An aspartate on a helix of the target stands out at this site: the starting nanobody meets it with a tyrosine, a phenylalanine and an arginine at once. The target is a NirD/YgiW/YdeI family stress tolerance protein from an unclassified Endozoicomonas, or possibly one domain of it.

Target sequence: MKGLIFSGLCFLSLPAFSENDLPLPSPPASAEAHDYKKQSIEQVIDSGDDDELVRLSGQIIKKLRCSIYLFRDKTGEIQIQIKNDDIPKKGLLFRSPTIIKGEVTKDPNKPIVVEADKILYVF

Starting nanobody (VHH): EVQLVESGGGLVQAGGSLGLSCSASGLTLSVALTGWYRQAPGKQREFVARITSSGAIAYADTVKGRFTISRDNAKNTVYLQMNSLKPEDTAVYYCSSYVVTLPIYWGQGTLVTVSS

Computed backbone of the complex, before any changes:
Amino acid sequence: MKGLIFSGLCFLSLPAFSENDLPLPSPPASAEAHDYKKQSIEQVIDSGDDDELVRLSGQIIKKLRCSIYLFRDKTGEIQIQIKNDDIPKKGLLFRSPTIIKGEVTKDPNKPIVVEADKILYVF
Amino acid sequence: EVQLVESGGGLVQAGGSLGLSCSASGLTLSVALTGWYRQAPGKQREFVARITSSGAIAYADTVKGRFTISRDNAKNTVYLQMNSLKPEDTAVYYCSSYVVTLPIYWGQGTLVTVSS
Repeated sequence: MKGLIFSGLCFLSLPAFSENDLPLPSPPASAEAHDYKKQSIEQVIDSGDDDELVRLSGQIIKKLRCSIYLFRDKTGEIQIQIKNDDIPKKGLLFRSPTIIKGEVTKDPNKPIVVEADKILYVF
Repeated sequence: EVQLVESGGGLVQAGGSLGLSCSASGLTLSVALTGWYRQAPGKQREFVARITSSGAIAYADTVKGRFTISRDNAKNTVYLQMNSLKPEDTAVYYCSSYVVTLPIYWGQGTLVTVSS
């Protein structure tokens, strides 16, 4: 049989090369805090933009499932993904005024999710 | 299976009126955020109007005062009454429905043509 060509490439795949230690200079515009647009949950849902950087003001209500939380403001509710590494050491505060800075993900077959970059509590 | 079905589109003269309906099955609109959006040829889809589960309403500035969104929970239907239509309102109109634990759903669209 054939398929000989793939064996070599799979061997060279990745343990160490193309993505491993080739850090591009940080992509400054996509990750910087001043690029986060202040929006309500309604505005996020209405927007046609995928991958939009947003700043939401509301409260984390409860955990829905692994890394997924319900977030609420005056206009509605949205799912927030908070990676374990991004949870503050003292844990999440629920039902406290909270600012979420993150990136919107809109897959047509999945709930809308904001992937949190930063969690800021409002005093 | 969730389905949203728009109806009521058609041809109308400038200054005229049309009423659109969005009927839902498989989803209860009284617990959803339901909106109307439109897409003109060669343009991006744009927000027109929305109604929340609590009944709060918002409109795009370009339609405020001319369009009215409403919901009939018994019929599981959301309406868009469009008055004082302008040629710029010509587009395919879509309804959408959002419940936080589900994908956002879209209807097939209904064409509204406003002639001068």

Numbering runs sequentially along each chain, not by an antibody scheme. Nothing here is measured: the structures are predicted, and each binding change reflects how a model rates the variant's interface.

That aspartate is D46. The nanobody's framework residues Y37 and F47 lie against it, Y37 with a hydrogen bond, while R50 in CDR2 forms salt bridges to it and to the target's E42. CDR3 covers the rest of the site, which includes I45 on the helix, strand residues L70 and E77 to Q79, and a loop running from K106 to I112. All mutations are in the nanobody, and each variant is built on and compared with the best design so far, called the template.

## Variant 1: V100S/P103W

V100S/P103W ranks far worse than the starting design. Both positions are in CDR3. V100 sits against the target's L70, E77 and I78 and makes a backbone hydrogen bond to Q79, while P103 rests on the target's N109 and K110. The variant has no reliable binding mode, so its contacts cannot be read. Serine gives up nonpolar surface and tryptophan replaces a small rigid ring with a bulky one, so either could be responsible.

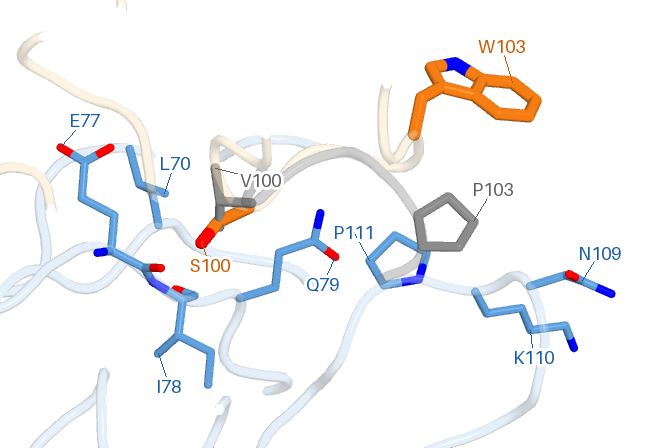
V100S/P103W near the target's L70, E77 to Q79 and N109 to P111, with old side chains in gray, new ones in orange and target residues in blue. Each close-up shows one of several predicted models, with close polar atoms joined by dashes; the description keeps to bonds found in a majority of the models.

## Variant 2: R50N/V100W

With R50N/V100W, predicted affinity falls sharply. The model can no longer place the nanobody with confidence. Asparagine is too short and lacks the charge to reproduce R50's salt bridges to the target's E42 and D46, and tryptophan may be too large for valine's place on the strands. The two effects cannot be separated.

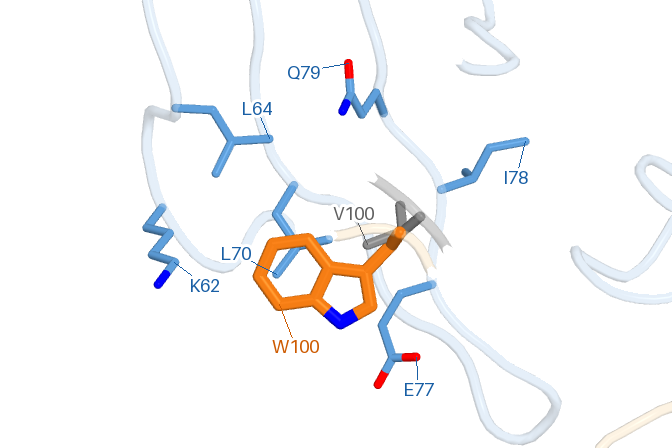
V100W with the target's K62, L64, L70 and E77 to Q79.

## Variant 3: I57T

I57T leaves predicted binding essentially unchanged, and the template stays as it is. Neither isoleucine nor threonine at this CDR2 position keeps a steady contact with the target, which fits the neutral result. Nearby, R50 loses its packing against the target's D46, at no evident cost.

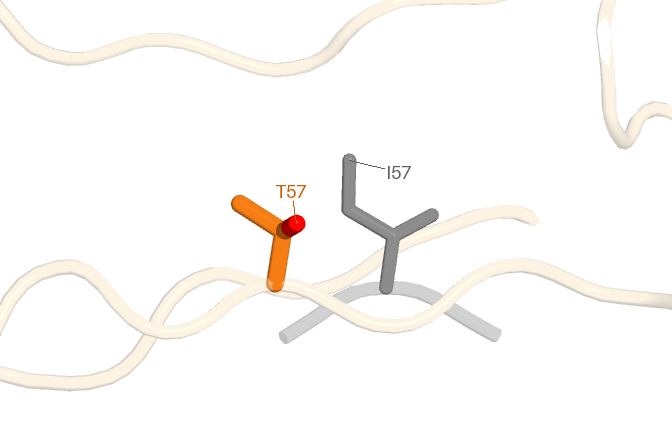
I57T, with no target residue close enough to be drawn.

## Variant 4: Y98R/P103L

The predicted effect of Y98R/P103L is strongly negative. In the template, Y98 of CDR3 lays its ring against the target's I45 and I112 and hydrogen bonds to the backbone of E77. Arginine brings a charge to those nonpolar side chains, while leucine removes proline's restraint on the loop. Either might explain why no dependable complex emerges.

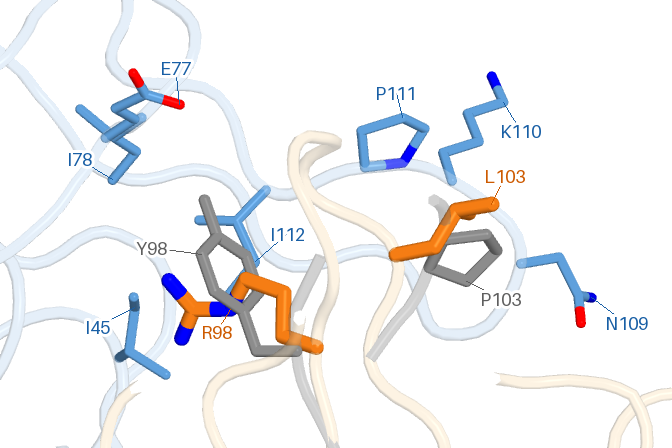
Y98R/P103L laid onto the template's pose, with the target's I45, E77, I78 and N109 to I112.

## Variant 5: Y98L/P103Q

Y98L/P103Q is expected to reduce affinity greatly. The nanobody's placement is again uncertain. Leucine keeps position 98 hydrophobic, but has neither a flat ring nor a hydroxyl to reach the target's E77 backbone. Because the proline goes at the same time, this does not show whether leucine alone would be tolerated.

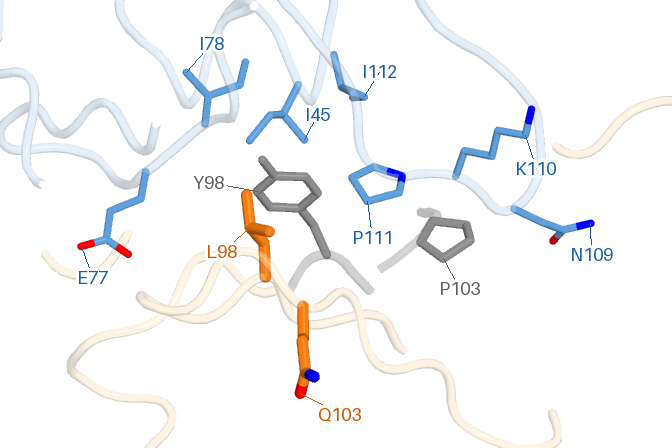
Y98L/P103Q beside the target's I45, E77, I78 and N109 to I112.

## Variant 6: V100M/L102V

Predicted binding is much reduced by V100M/L102V. Both CDR3 mutations look mild, and L102 only grazes the target's P111, yet the variant finds no convincing fit. Methionine is longer and more flexible than valine and may sit poorly on the target's strands. A branched valine at 102 could also alter the shape of the loop.

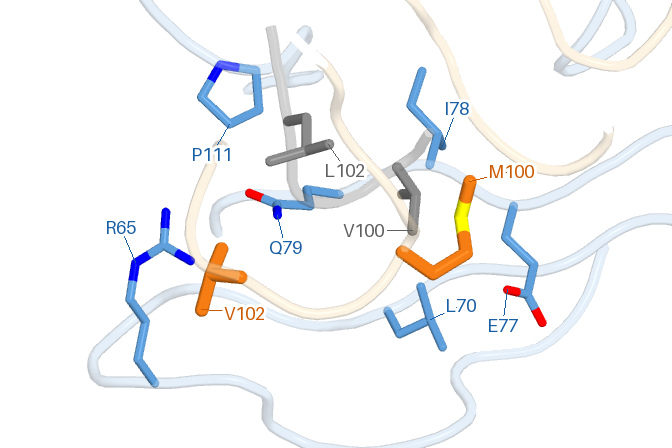
V100M/L102V with the target's R65, L70, E77 to Q79 and P111.

## Variant 7: Y98D

Y98D ranks far below the template. This single mutation is enough to leave the model without a trustworthy complex, so the loss can be assigned to position 98. Aspartate is probably too short to span the space between the target's I45, I112 and E77 backbone, and it puts a negative charge on a nonpolar patch with acidic neighbors.

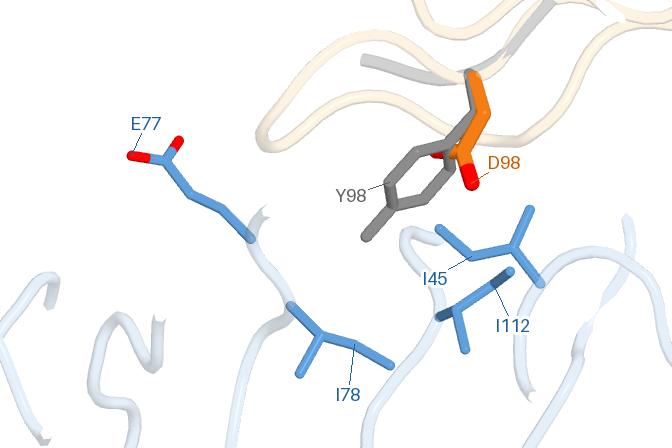
Y98D laid onto the template's pose, with the target's I45, E77, I78 and I112.

## Variant 8: I57T/I104Q

With I57T/I104Q, predicted affinity rises substantially, and both mutations enter the template. I104 in CDR3 only brushes the target's I45 and P108. Glutamine in its place hydrogen bonds to the backbone of I45 and packs against I112, the same target residues that Y98 lies on.

T57 still makes no steady contact, and I57T alone was neutral, so I104Q is the likely source of the gain. Glutamine seems to suit this spot because its methylenes can rest on a nonpolar side chain while its amide reaches a backbone partner.

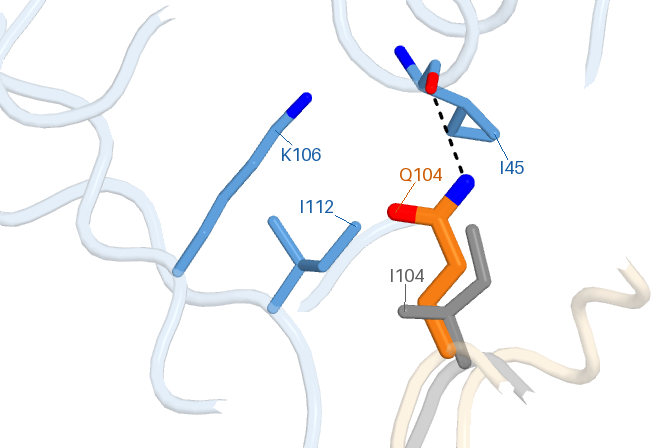
I104Q with the target's I45, K106 and I112.

## Variant 9: Y98K

Y98K has a large negative effect on predicted binding. Even with Q104 present, the model cannot settle on a docked arrangement. Lysine does no better than aspartate at keeping a defined complex, which suggests that the sign of the charge is not the issue. Both lack the ring that covers the target's I45 and I112.

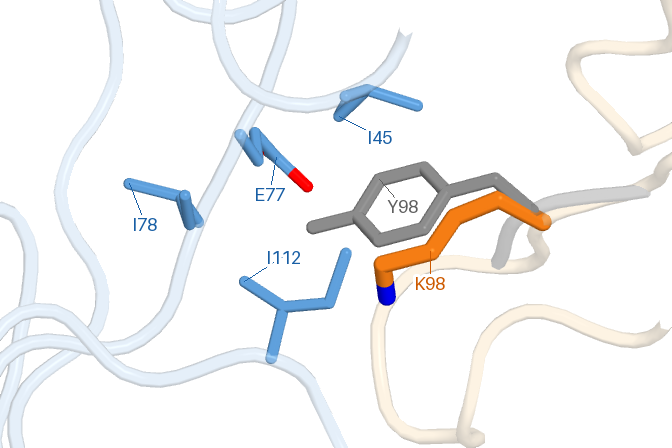
Y98K laid onto the template's pose, with the target's I45, E77, I78 and I112.

## Variant 10: Y98I/V100N

Y98I/V100N ranks much worse than the template. No well-defined interface remains to inspect. Isoleucine cannot supply Y98's hydrogen bond to the target's E77 backbone, and asparagine puts a polar amide where V100 meets the target's L70 and I78. Both are plausible liabilities, and their shares are unknown.

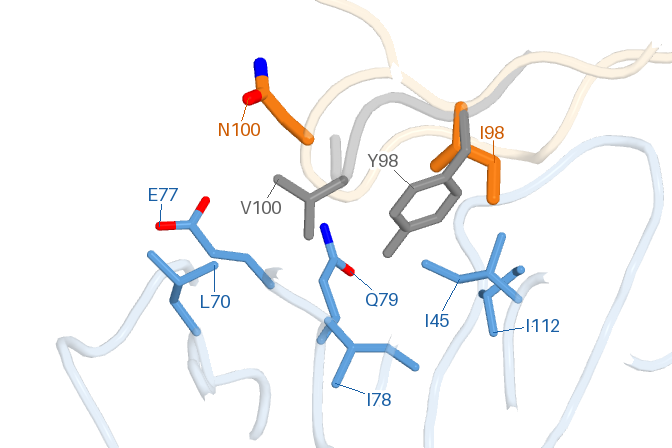
Y98I/V100N laid onto the template's pose, with the target's I45, L70, E77 to Q79 and I112.

## Variant 11: L102G/Q104L

Predicted affinity drops steeply with L102G/Q104L. The binding mode becomes unreliable here too. Leucine at 104 is close to glutamine in size, but its side chain cannot hydrogen bond to the target's I45 backbone. Glycine at 102 gives up only a glancing contact with the target's P111, though it may also loosen CDR3.

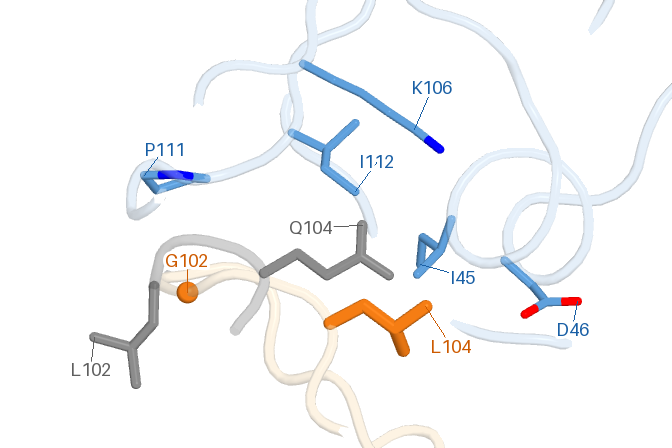
L102G/Q104L near the target's I45, D46, K106, P111 and I112.

## Variant 12: R50K

R50K ranks worse than the template. Lysine keeps the packing and salt bridge with the target's E42 and gains a hydrogen bond to the backbone of T75, but the salt bridge to D46 disappears. The nanobody's L33 also loses its packing on the target's I45. Positive charge alone is apparently not enough: arginine's broad guanidinium group can engage both acids, whereas lysine's amine here serves only E42.

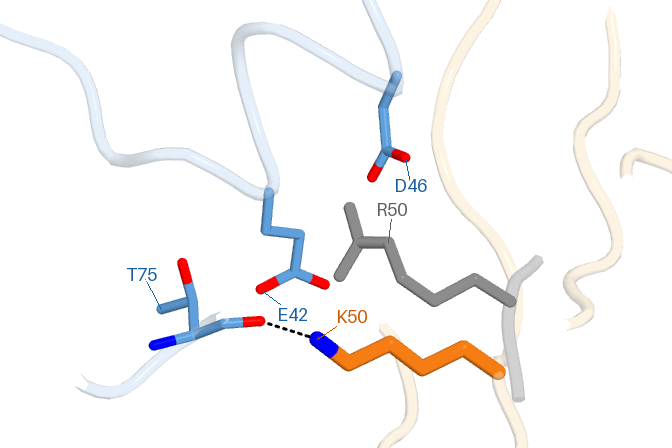
R50K with the target's E42, D46 and T75.

## Variant 13: A58N

A58N is expected to enhance affinity, and it is carried forward in the template. Alanine at this CDR2 position has no steady target contact, and asparagine makes only a marginal one with the target's E42. A polar side chain may be comfortable beside that acid, but so light a contact does not really explain the gain.

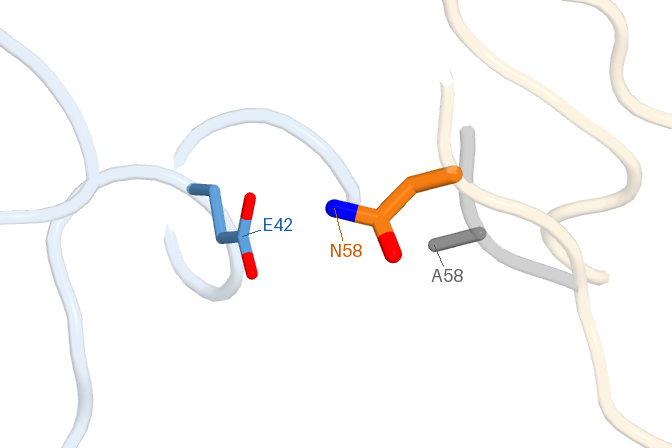
A58N beside the target's E42.

## Variant 14: Y98L/V100S

For Y98L/V100S, predicted binding is greatly reduced. The model gives no credible placement. Both side chains shrink, removing the ring that lies on the target's I45 and I112 along with some of the nonpolar surface facing L70 and I78. Each mutation has appeared in another poorly ranked pair, but neither has been seen alone.

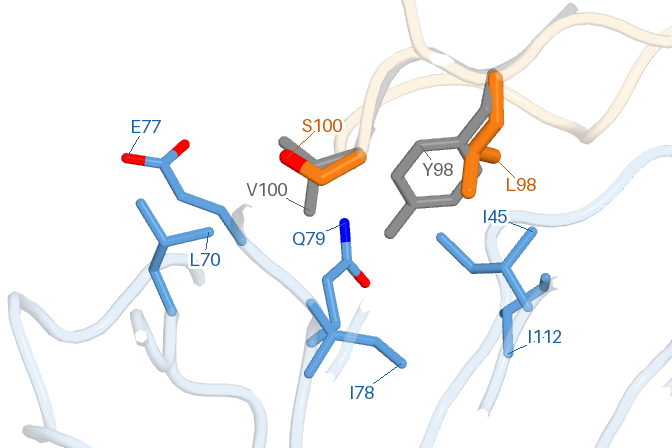
Y98L/V100S with the target's I45, L70, E77 to Q79 and I112.

## Variant 15: Y98H

The predicted effect of Y98H is strongly negative. This time the complex stays defined: histidine still lies against the target's I45 and I112, but the hydrogen bond to the E77 backbone is gone. An aromatic ring therefore seems sufficient to hold the pose, while tyrosine's longer reach and hydroxyl probably add much of the predicted strength. Histidine is also more polar, which may contribute.

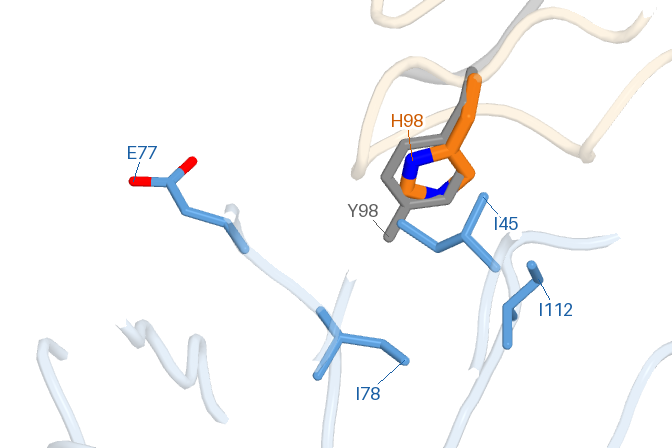
Y98H with the target's I45, E77, I78 and I112.

## Variant 16: L33S

L33S ranks about level with the template and is not kept. L33, in CDR1, makes only faint contact with the target's I45, and serine makes no steady contact at all. The leucine appears to contribute little, so its lost packing is unlikely to be the main cost of R50K.

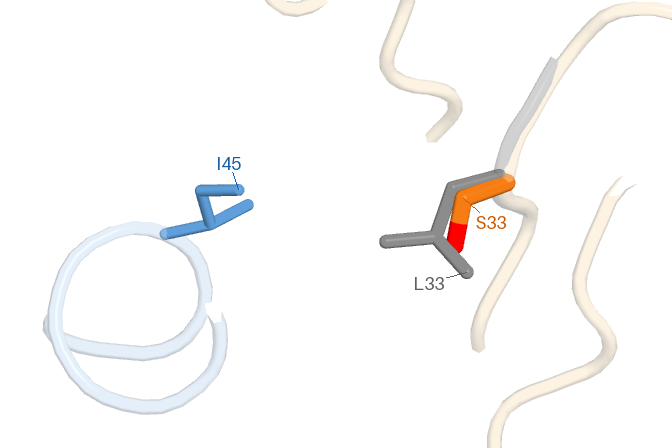
L33S near the target's I45.

## Variant 17: L33K/R50L

L33K/R50L is expected to weaken binding considerably. Leucine at 50 cannot form salt bridges and only skims the target's E42. K33 comes lightly into contact with the target's E42 and T75 but does not replace those bridges. The nanobody shifts on the target, and its F47 no longer packs on D46. Losing arginine is the likelier cause, given R50K and L33S, although lysine at 33 could do harm of its own.

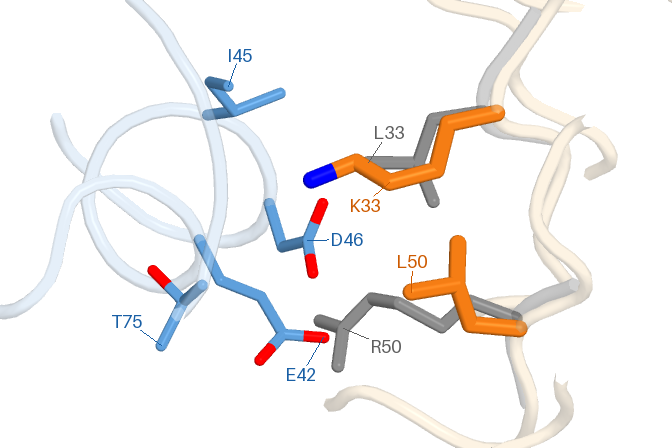
L33K/R50L with the target's E42, I45, D46 and T75.

## Variant 18: Y98R/P103Y

Y98R/P103Y ranks far worse than the template. The predicted docking is too uncertain to interpret. A new tyrosine at 103, facing the target's loop, does not make up for the one lost at 98. Since every single substitution at 98 has been costly, Y98R could account for the result, leaving the effect of P103Y unknown.

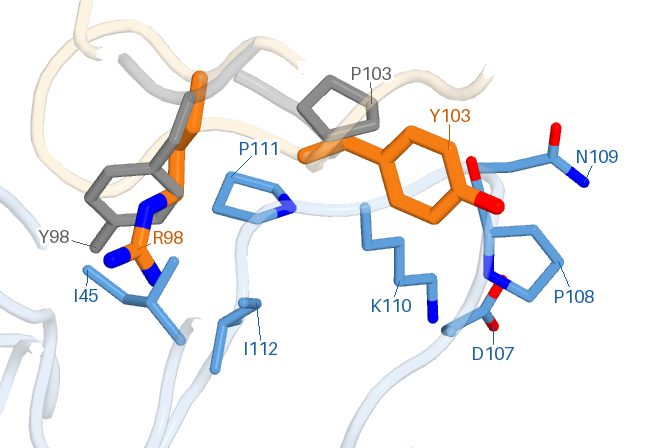
Y98R/P103Y laid onto the template's pose, with the target's I45 and D107 to I112.

## Variant 19: Q104I

With Q104I, predicted affinity falls a long way. Restoring the original isoleucine removes the hydrogen bond to the target's I45 backbone and the packing on I112, leaving only a slight touch on I45. Because T57 and N58 stay in place, this reversion isolates position 104 and supports glutamine as the source of the gain in variant 8.

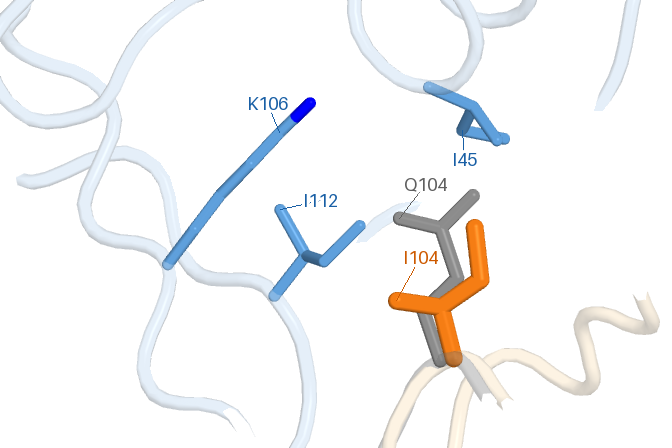
Q104I with the target's I45, K106 and I112.

## What the predictions favor

The best design is variant 13, which carries I57T/A58N/I104Q. It ranks far better than the starting nanobody, and its interface is predicted with confidence.

Final sequence: EVQLVESGGGLVQAGGSLGLSCSASGLTLSVALTGWYRQAPGKQREFVARITSSGATNYADTVKGRFTISRDNAKNTVYLQMNSLKPEDTAVYYCSSYVVTLPQYWGQGTLVTVSS

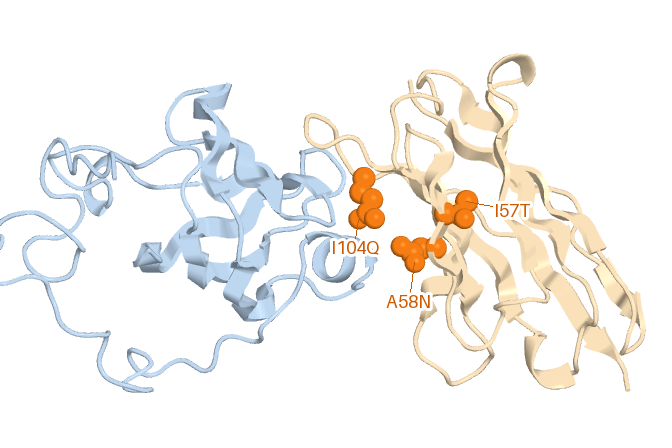
The whole final complex, with the target in pale blue, the nanobody in pale orange and the side chains that differ from the start as orange spheres.

Around the target's I45 and I112, the predictions favor side chains that combine nonpolar packing with a hydrogen bond to the target's backbone. Tyrosine at nanobody position 98 does this with E77, and glutamine at 104 does it with I45. At the acidic pair E42 and D46, they favor arginine at 50, which bridges both. The nanobody's Y37 and F47 complete the contact with D46, though neither was varied.

The small, nonpolar V100 on the target's strands and the rigid P103 on its loop are best kept, as is L102. Every variant that changes them ranks far worse, but always with a second mutation, so their individual importance is unresolved. Asparagine at 58 is favored for reasons that remain unclear, while threonine at 57 and serine at 33 make little difference.

The changes to avoid are a charged side chain or a shorter ring at 98, a purely hydrophobic residue at 104, and a replacement at 50 that cannot reach both of the target's acids.